Biochemist: The target is the BspA family leucine-rich repeat surface protein from Helicobacter japonicus.

Target sequence: MSHKIGQSLKNLVKDKKIYLGDIDVSKVRDFTSLFEKSRRKDFSGIESWETSHVTTMRKCFCGAVHFNENIESWNVSKVKNMSQMFMATDTFNQPLNKWDTSSVTNMSEMFESATSINPLINGR

Starting binder sequence: MIEEERESLIRAIDRYIEELGGSSDPEIVEKLELMRELLENVKKEKALDDIYEELFKIVKKALKRRRR

This is the structural model for those sequences.
Amino acid sequence: MSHKIGQSLKNLVKDKKIYLGDIDVSKVRDFTSLFEKSRRKDFSGIESWETSHVTTMRKCFCGAVHFNENIESWNVSKVKNMSQMFMATDTFNQPLNKWDTSSVTNMSEMFESATSINPLINGR
Amino acid sequence: MIEEERESLIRAIDRYIEELGGSSDPEIVEKLELMRELLENVKKEKALDDIYEELFKIVKKALKRRRR
């Protein structure tokens, strides 16, 4: 019987009693909406997740209003879709420069709604 | 070709970061820096187009808010 791994993982990460670093995601392919609208304030442990099989991270942290964990170490080389990954996550500001985004084909609205007040742009 | 477009977009982002660097609104500069970092390894035209669209929205919102 094939179980919906993404749904089971979503249920696990909603349980604030579970340390996220104890969750084995090494065979997971789909991080769609994994932490969407999460109210967690502590995401420690996910930085150690083995993400090399993940192919989509669509909406993974969409609306996770407290998310600001360093996930630079995540392997995103097989990820195709990052759309809305950080939509409405105003707190996120961690380095992403080590990410191999060469397989990504969708980055739409990754940071949408992060701009509430903008300084004036001189050159307009 | 796609490399030229990526480099041109990176230069545009760097220009906006410089113009805003010392601004009292660091949130926009932080997002621009994240977009720049994502672009360094982009190989697919659609992903490049998606980042360009997001940059345009950020600039448009900045201009719209300034005009109010």
């Amino acid at each position: 019987m094939s179980h919906k791994i993404g749904q089971s993982l979503k249920n696990l990460v909603k349980d604030k009693k579970i340390y996220l670093g104890d969750i084995d995601v090494s065979k997971v392919r789909d991080f769609t909406s994994l932490f969407e609208k999460s109210r967690r304030k502590d995401f420690s442990g996910i930085e150690s997740w083995e993400t090399s099989h993940v192919t989509t991270m669509r909406k993974c942290f969409c609306g996770a209003v407290h998310f600001n964990e360093n996930i630079e170490s995540w392997n995103v080389s097989k990820v195709k879709n990052m759309s809305q990954m950080f939509m409405a996550t105003d707190t996120f500001n961690q380095p992403l420069n080590k990410w191999d985004t060469s397989s990504v084909t969708n980055m739409s609205e990754m940071f949408e709604s992060a701009t509430s007040i903008n300084p004036l742009i001189n050159g307009r | 070709m796609i490399e030229e477009e990526r480099e041109s977009l990176i230069r545009a982002i760097d220009r906006y970061i410089e113009e805003l660097g010392g601004s009292s609104d660091p949130e926009i500069v932080e997002k621009l820096e994240l977009m720049r970092e994502l672009l360094e390894n982009v190989k697919k035209e659609k992903a490049l187009d998606d980042i360009y669209e997001e940059l345009f929205k950020i600039v448009k919102k900045a201009l719209k808010r300034r005009r109010r």

Structural biologist: All structures and effects on binding discussed here are computed, not measured.

Biochemist: Binder Ile51 rests against target Met107. Would Ile51→Leu be a step backward?

Structural biologist: No, the prediction is more like standing still. Leucine also meets Met107, so the two hydrophobic shapes seem interchangeable. The parent sequence, our best so far, stays unchanged.

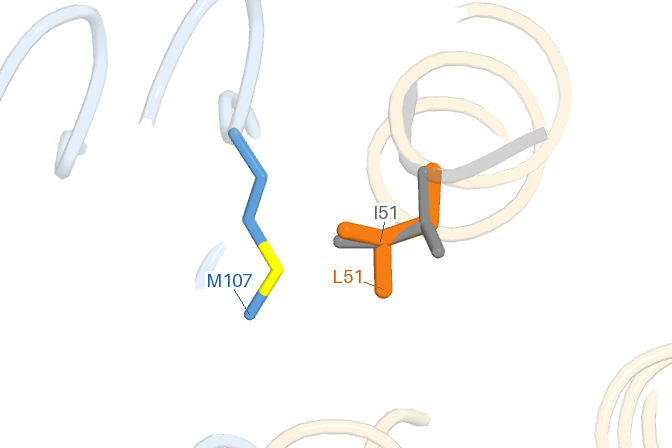
Ile51→Leu beside target Met107, with the old side chain gray, the new one orange and target residues blue. Here and below, any dashes link polar atoms that lie close in one sampled model; the description keeps to bonds found in a majority of the models.

Biochemist: Binder Leu34 touches target Phe92, Leu96 and Phe111, Glu40 grazes target Asn97, and Ile28 has no steady contact. With Ile28→Leu/Leu34→Gln/Glu40→Gln, would the complex be more or less stable?

Structural biologist: Far less stable, by prediction. The variant has no reliable placement on the target, so contacts cannot single out a cause.

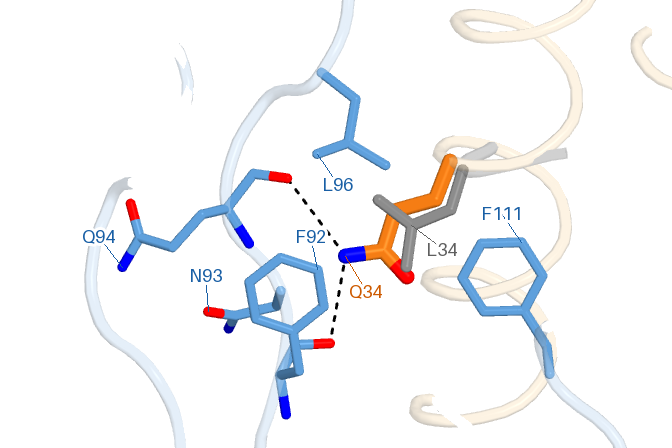
Leu34→Gln among target Phe92, Leu96 and Phe111.

Biochemist: Binder Leu38 nestles among target Leu96, Trp99, Met110 and Phe111, while Asn41 hydrogen-bonds to the target backbone at Trp99 and Ser102. Is Leu38→Ile/Asn41→Trp likely to harm binding?

Structural biologist: Yes, severe harm is predicted, with no trustworthy bound structure. A differently branched side chain and a bulky ring may not fit here, though their effects cannot be separated.

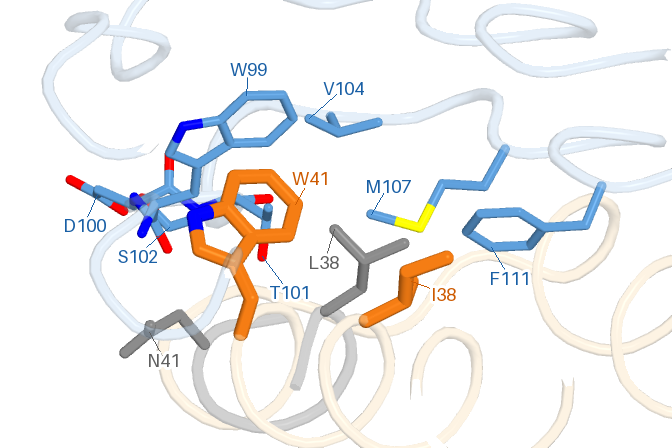
Leu38→Ile/Asn41→Trp overlaid on the parent pose, near target Trp99, Thr101 and Phe111.

Biochemist: Binder Glu54 bonds to the target backbone from Glu109 to Glu112, near Glu112's negative charge, and Asn41 also touches target Asp100. Would Asn41→Thr/Glu54→Asn be a setback?

Structural biologist: No, a predicted step forward, and this becomes the parent sequence. Thr41 keeps the backbone bonds and adds hydrogen bonds to target Thr101, while Asn54 bonds to target Phe111's backbone. The added bonds, relief of charge repulsion, or both may explain it.

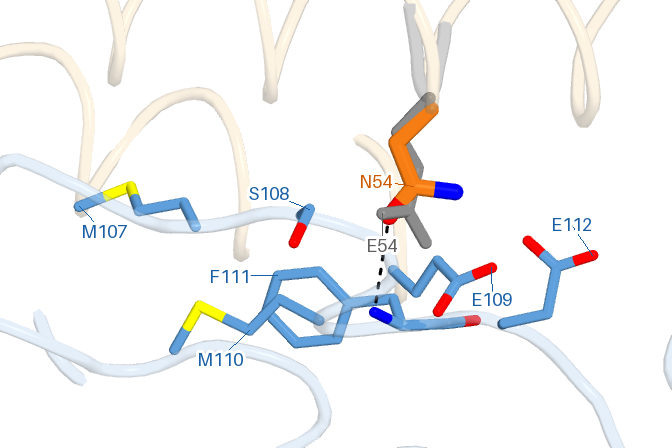
Glu54→Asn beside target Met110, Phe111 and Glu112.

Biochemist: Binder Lys43, in a loop, leans on target Ser102. Would Lys43→Gln make the complex more or less stable?

Structural biologist: About equally stable in the model. Glutamine keeps the contact, which apparently needs no positive charge.

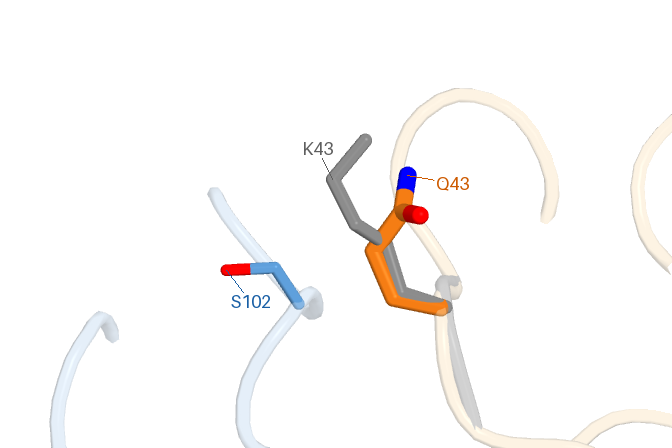
Lys43→Gln beside target Ser102.

Biochemist: Is Leu38→Asn, facing the target's hydrophobic patch around Trp99 and Phe111, likely to be harmful?

Structural biologist: Yes, it is expected to be very harmful. No convincing complex emerges, probably because a polar amide is a poor substitute for leucine among greasy side chains.

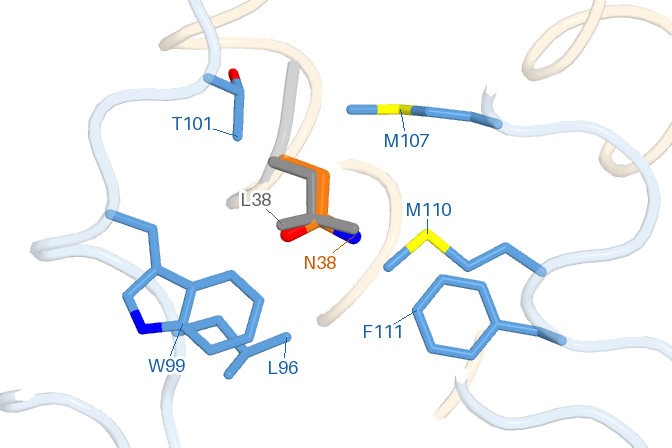
Leu38→Asn overlaid on the parent pose, among target Leu96, Trp99, Met110 and Phe111.

Biochemist: Binder Leu34 covers target Phe92, Leu96 and Phe111, and Lys57 forms a salt bridge with target Glu112. Would Leu34→Gln/Lys57→Arg be a step backward?

Structural biologist: No, predicted binding holds steady. Arg57 preserves the bridge, and Gln34 keeps the packing while bonding to the target backbone at Phe92 and Gln94, perhaps offsetting its polarity. Glutamine is thus tolerated here, although it featured in an earlier poor variant.

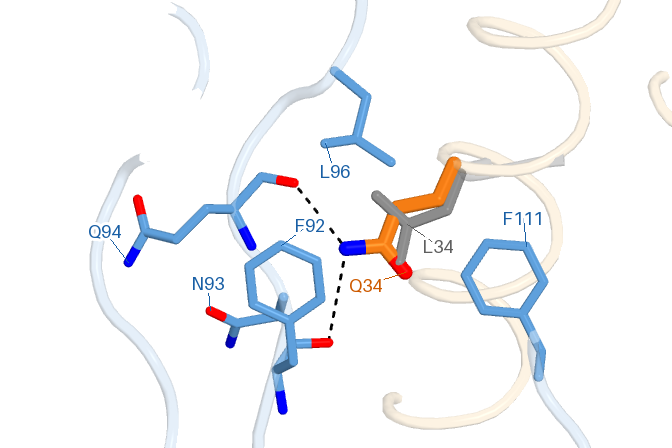
Leu34→Gln near target Phe92, Gln94, Leu96 and Phe111.

Biochemist: Binder Val42 contacts target Thr101 and Met107, Lys43 meets target Ser102, and Lys61 now hydrogen-bonds to target Ser113, Thr115 and Ser116. How stable would the complex be with Val42→Glu/Lys43→Tyr/Lys61→Ser?

Structural biologist: Much less stable, the model suggests, and its geometry is uncertain. Putting a charge against target Met107 could be costly, but the other mutations may contribute.

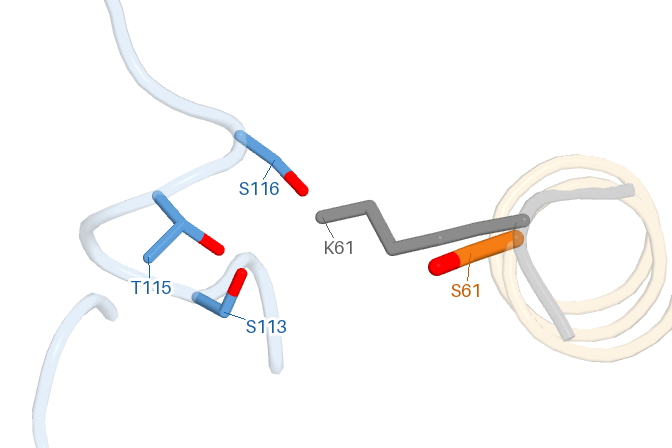
Lys61→Ser overlaid on the parent pose, near target Ser113, Thr115 and Ser116.

Biochemist: Binder Glu37 bonds to the target backbone at Leu96 and Asn97. Is changing it along with the hydrophobic contact and salt bridge just discussed, as Leu34→Ile/Glu37→Ser/Lys57→His, likely to hurt?

Structural biologist: No, it is predicted to be neutral. Ser37 loses those bonds and His57 only brushes target Glu112. Perhaps in compensation, Ile34 adds contact with target Asn93, while binder Lys31 trades its salt bridge to target Asp90 for bonds to the nearby backbone.

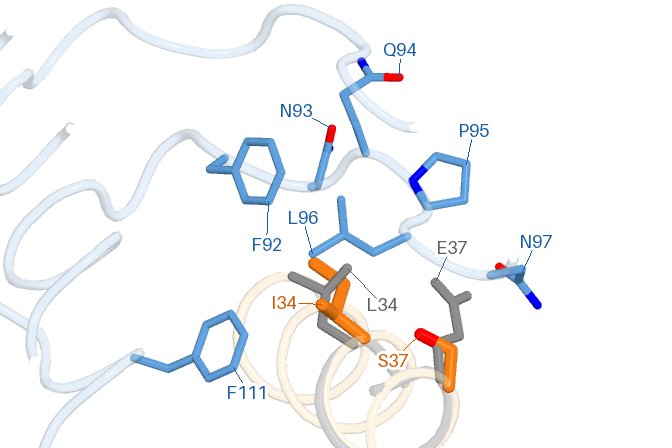
Leu34→Ile/Glu37→Ser near target Phe92, Asn93, Leu96 and Asn97.

Biochemist: Binder Glu37 and Asn54 both hold target backbone, the latter at Phe111. Would Glu37→Arg/Asn54→Asp set the binder back?

Structural biologist: Yes, computed binding worsens sharply, leaving no dependable pose. Aspartate may restore repulsion with target Glu112, though the arginine could also be responsible.

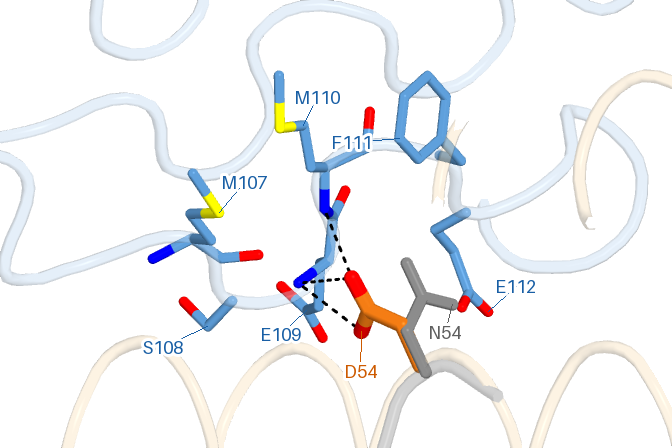
Asn54→Asp near target Glu109, Phe111 and Glu112.

Biochemist: Binder Asp50 lies against target Met107 and Ser108 and bonds to their backbone. Would Asp50→Tyr leave the complex more or less stable?

Structural biologist: Far less stable in the prediction, with no clear docking position. The large ring probably cannot reproduce the short carboxylate's hydrogen bonds.

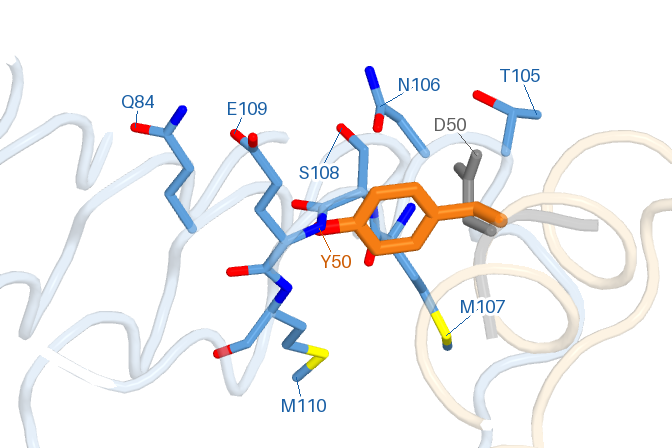
Asp50→Tyr overlaid on the parent pose, near target Met107 and Ser108.

Biochemist: Binder Glu27 sits near the like-charged target Asp90, and Asn54 bonds to target Phe111. Is Glu27→Asp/Asn54→Arg likely to harm binding?

Structural biologist: Yes, the expected harm is large, and the binder has no reliable placement. Arginine may crowd the target backbone while aspartate retains the unfavorable charge, but neither is tested alone.

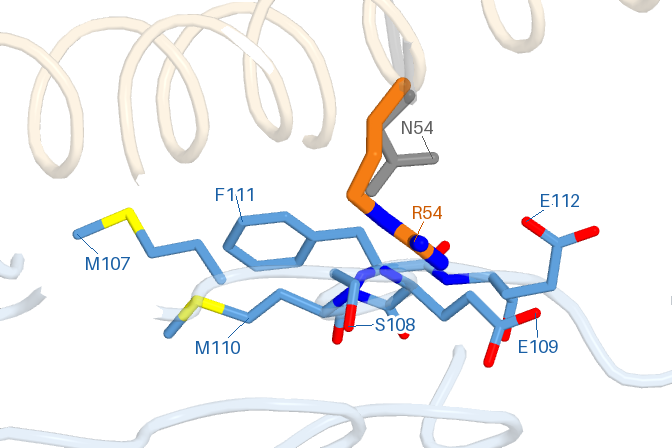
Asn54→Arg overlaid on the parent pose, near target Glu109, Phe111 and Glu112.

Biochemist: Would Asn54→Ile alone, at that same backbone contact, be a step backward?

Structural biologist: No, the model has it standing still. Isoleucine only skims target Met107 and Glu109 through Phe111, and binder Val42 and Ala47 lose contact with Met107. The hydrogen bond seems dispensable, hinting that being uncharged matters more.

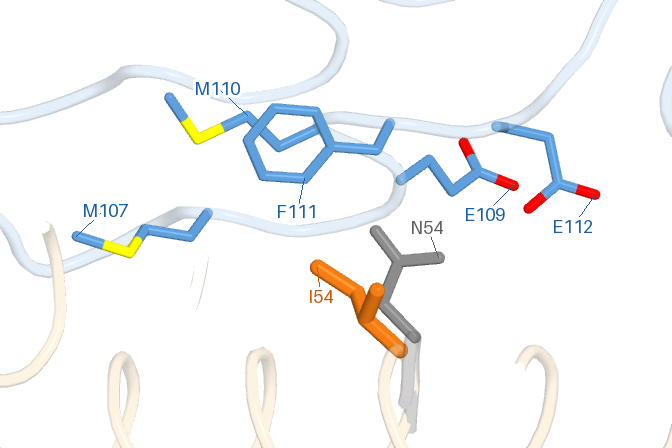
Asn54→Ile near target Met107, Met110 and Phe111.

Biochemist: Back at the binder aspartate holding target Met107 and Ser108, would Asp50→Glu give a more or less stable complex?

Structural biologist: Much less stable, as computed, with no credible bound arrangement. The charge is unchanged, so side-chain length is probably critical.

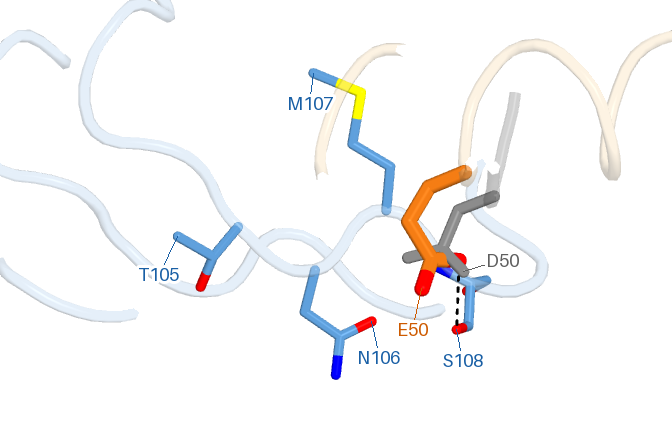
Asp50→Glu near target Asn106, Met107 and Ser108.

Biochemist: Binder Lys44 lies along target Ser103 to Thr105, Ala47 touches target Thr105 and Met107, and Lys57 pairs with target Glu112. Is Lys44→Val/Ala47→Gly/Lys57→Leu likely to be harmful?

Structural biologist: Yes, very harmful by prediction, and the pose is unresolved. Lost packing, a helix loosened by glycine or the missing salt bridge might each contribute.

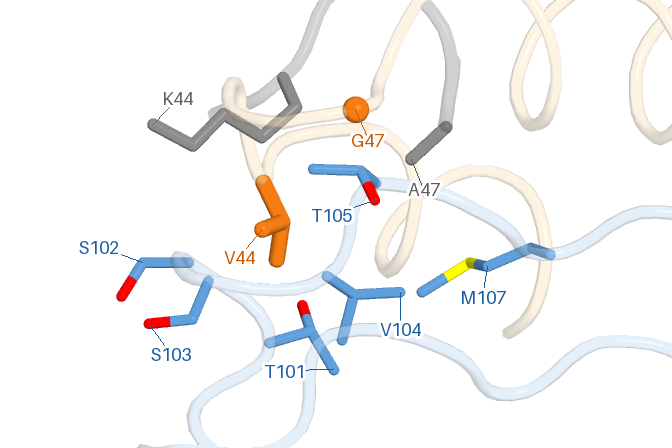
Lys44→Val/Ala47→Gly overlaid on the parent pose, near target Ser103, Val104, Thr105 and Met107.

Biochemist: Binder Lys46 lightly touches target Thr105 and Asn106. Would Lys46→Ser be a setback?

Structural biologist: Yes, modelled binding worsens. Serine gains a hydrogen bond to target Thr105's backbone, so the contacts do not explain the loss.

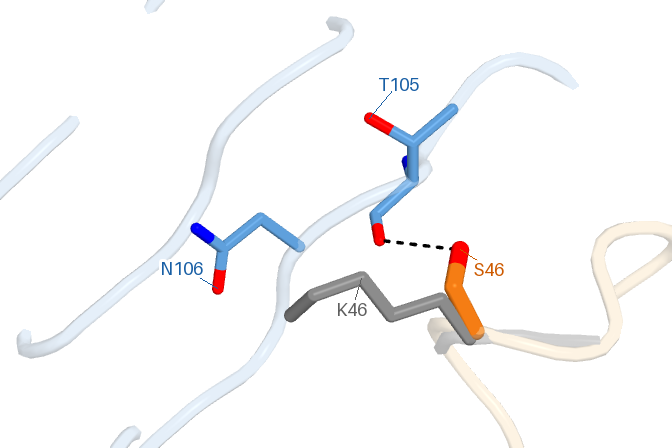
Lys46→Ser beside target Thr105 and Asn106.

Biochemist: Binder Glu27 still faces target Asp90. With Glu27→Gln, would the complex be more or less stable?

Structural biologist: More stable, by prediction, making this the parent sequence. Glutamine touches Asp90 and bonds to its backbone, although binder Lys57 loses its salt bridge. Replacing repulsion with a neutral contact is the likely benefit.

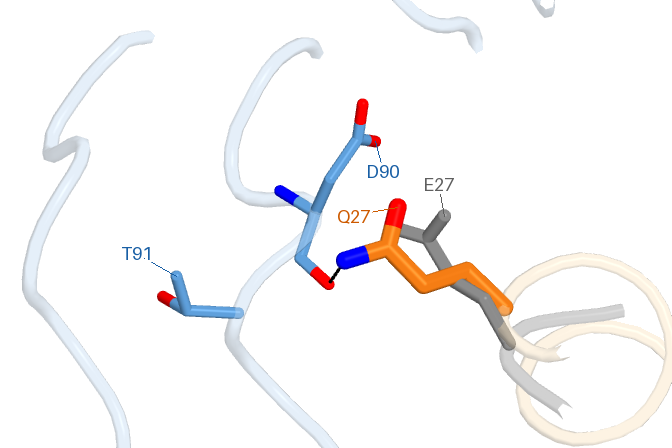
Glu27→Gln beside target Asp90 and Thr91.

Biochemist: Binder Glu30 hydrogen-bonds to target Asn93, Lys43 touches target Ser102, and Lys61 now pairs with target Glu112. Is Glu30→Asn/Lys43→Glu/Lys61→Arg likely to hurt binding?

Structural biologist: No, it is predicted to help, and it is carried forward. Asn30 bonds to target Phe92's backbone while still touching Asn93, and Glu43 and Arg61 keep their predecessors' contacts. The new backbone bond may contribute, but no mutation can be credited alone.

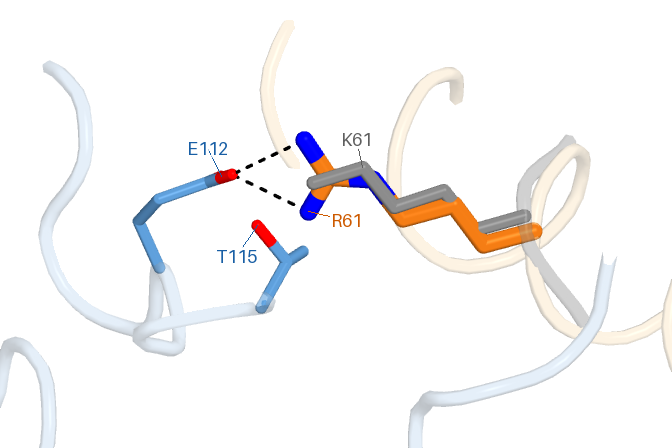
Lys61→Arg near target Glu112 and Thr115.

Biochemist: Which design is best overall?

Structural biologist: That one, carrying Glu27→Gln/Glu30→Asn/Asn41→Thr/Lys43→Glu/Glu54→Asn/Lys61→Arg. Its predicted binding is far better than the starting binder's, and its interface is modelled with confidence.

Final sequence: MIEEERESLIRAIDRYIEELGGSSDPQIVNKLELMRELLETVEKEKALDDIYENLFKIVKRALKRRRR

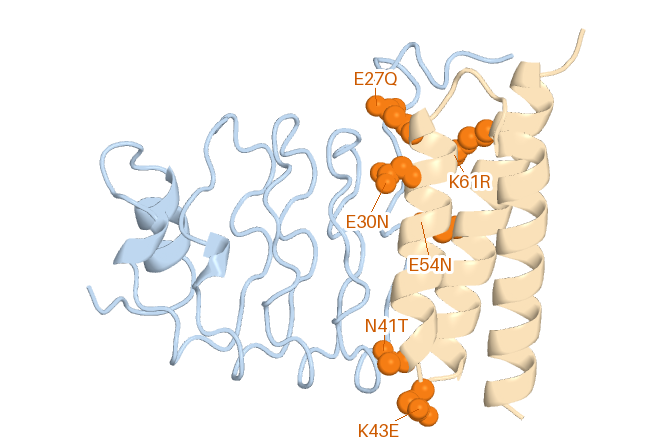
The final complex, with the target pale blue, the binder pale orange and side chains that differ from the start as orange spheres.

Biochemist: What does this target want from a binder?

Structural biologist: The predictions favor a hydrophobic center surrounded by hydrogen bonds to the backbone of the target's loops. On the binder's second helix, Leu34, Met35 and Leu38 cover the patch around target Phe111. Position 38 is best left as leucine, whereas 34 accepts isoleucine or glutamine in some combinations. Binder Val42, Ala47 and Ile51 supply nonpolar contacts to target Met107, with leucine equally acceptable at 51.

Among the binder's polar residues, Asp50 looks especially exacting, since even glutamate fares badly. Thr41, Asn30 and an uncharged residue at 54 are favored too, though their gains come in combinations. Neutral Gln27 suits target Asp90, and binder Lys31 and Arg61 pair with target Asp90 and Glu112 respectively.

The predictions argue against a polar residue at binder position 38, a longer one at 50, serine at 46, and acids at 27 and probably 54, where the target is already negatively charged.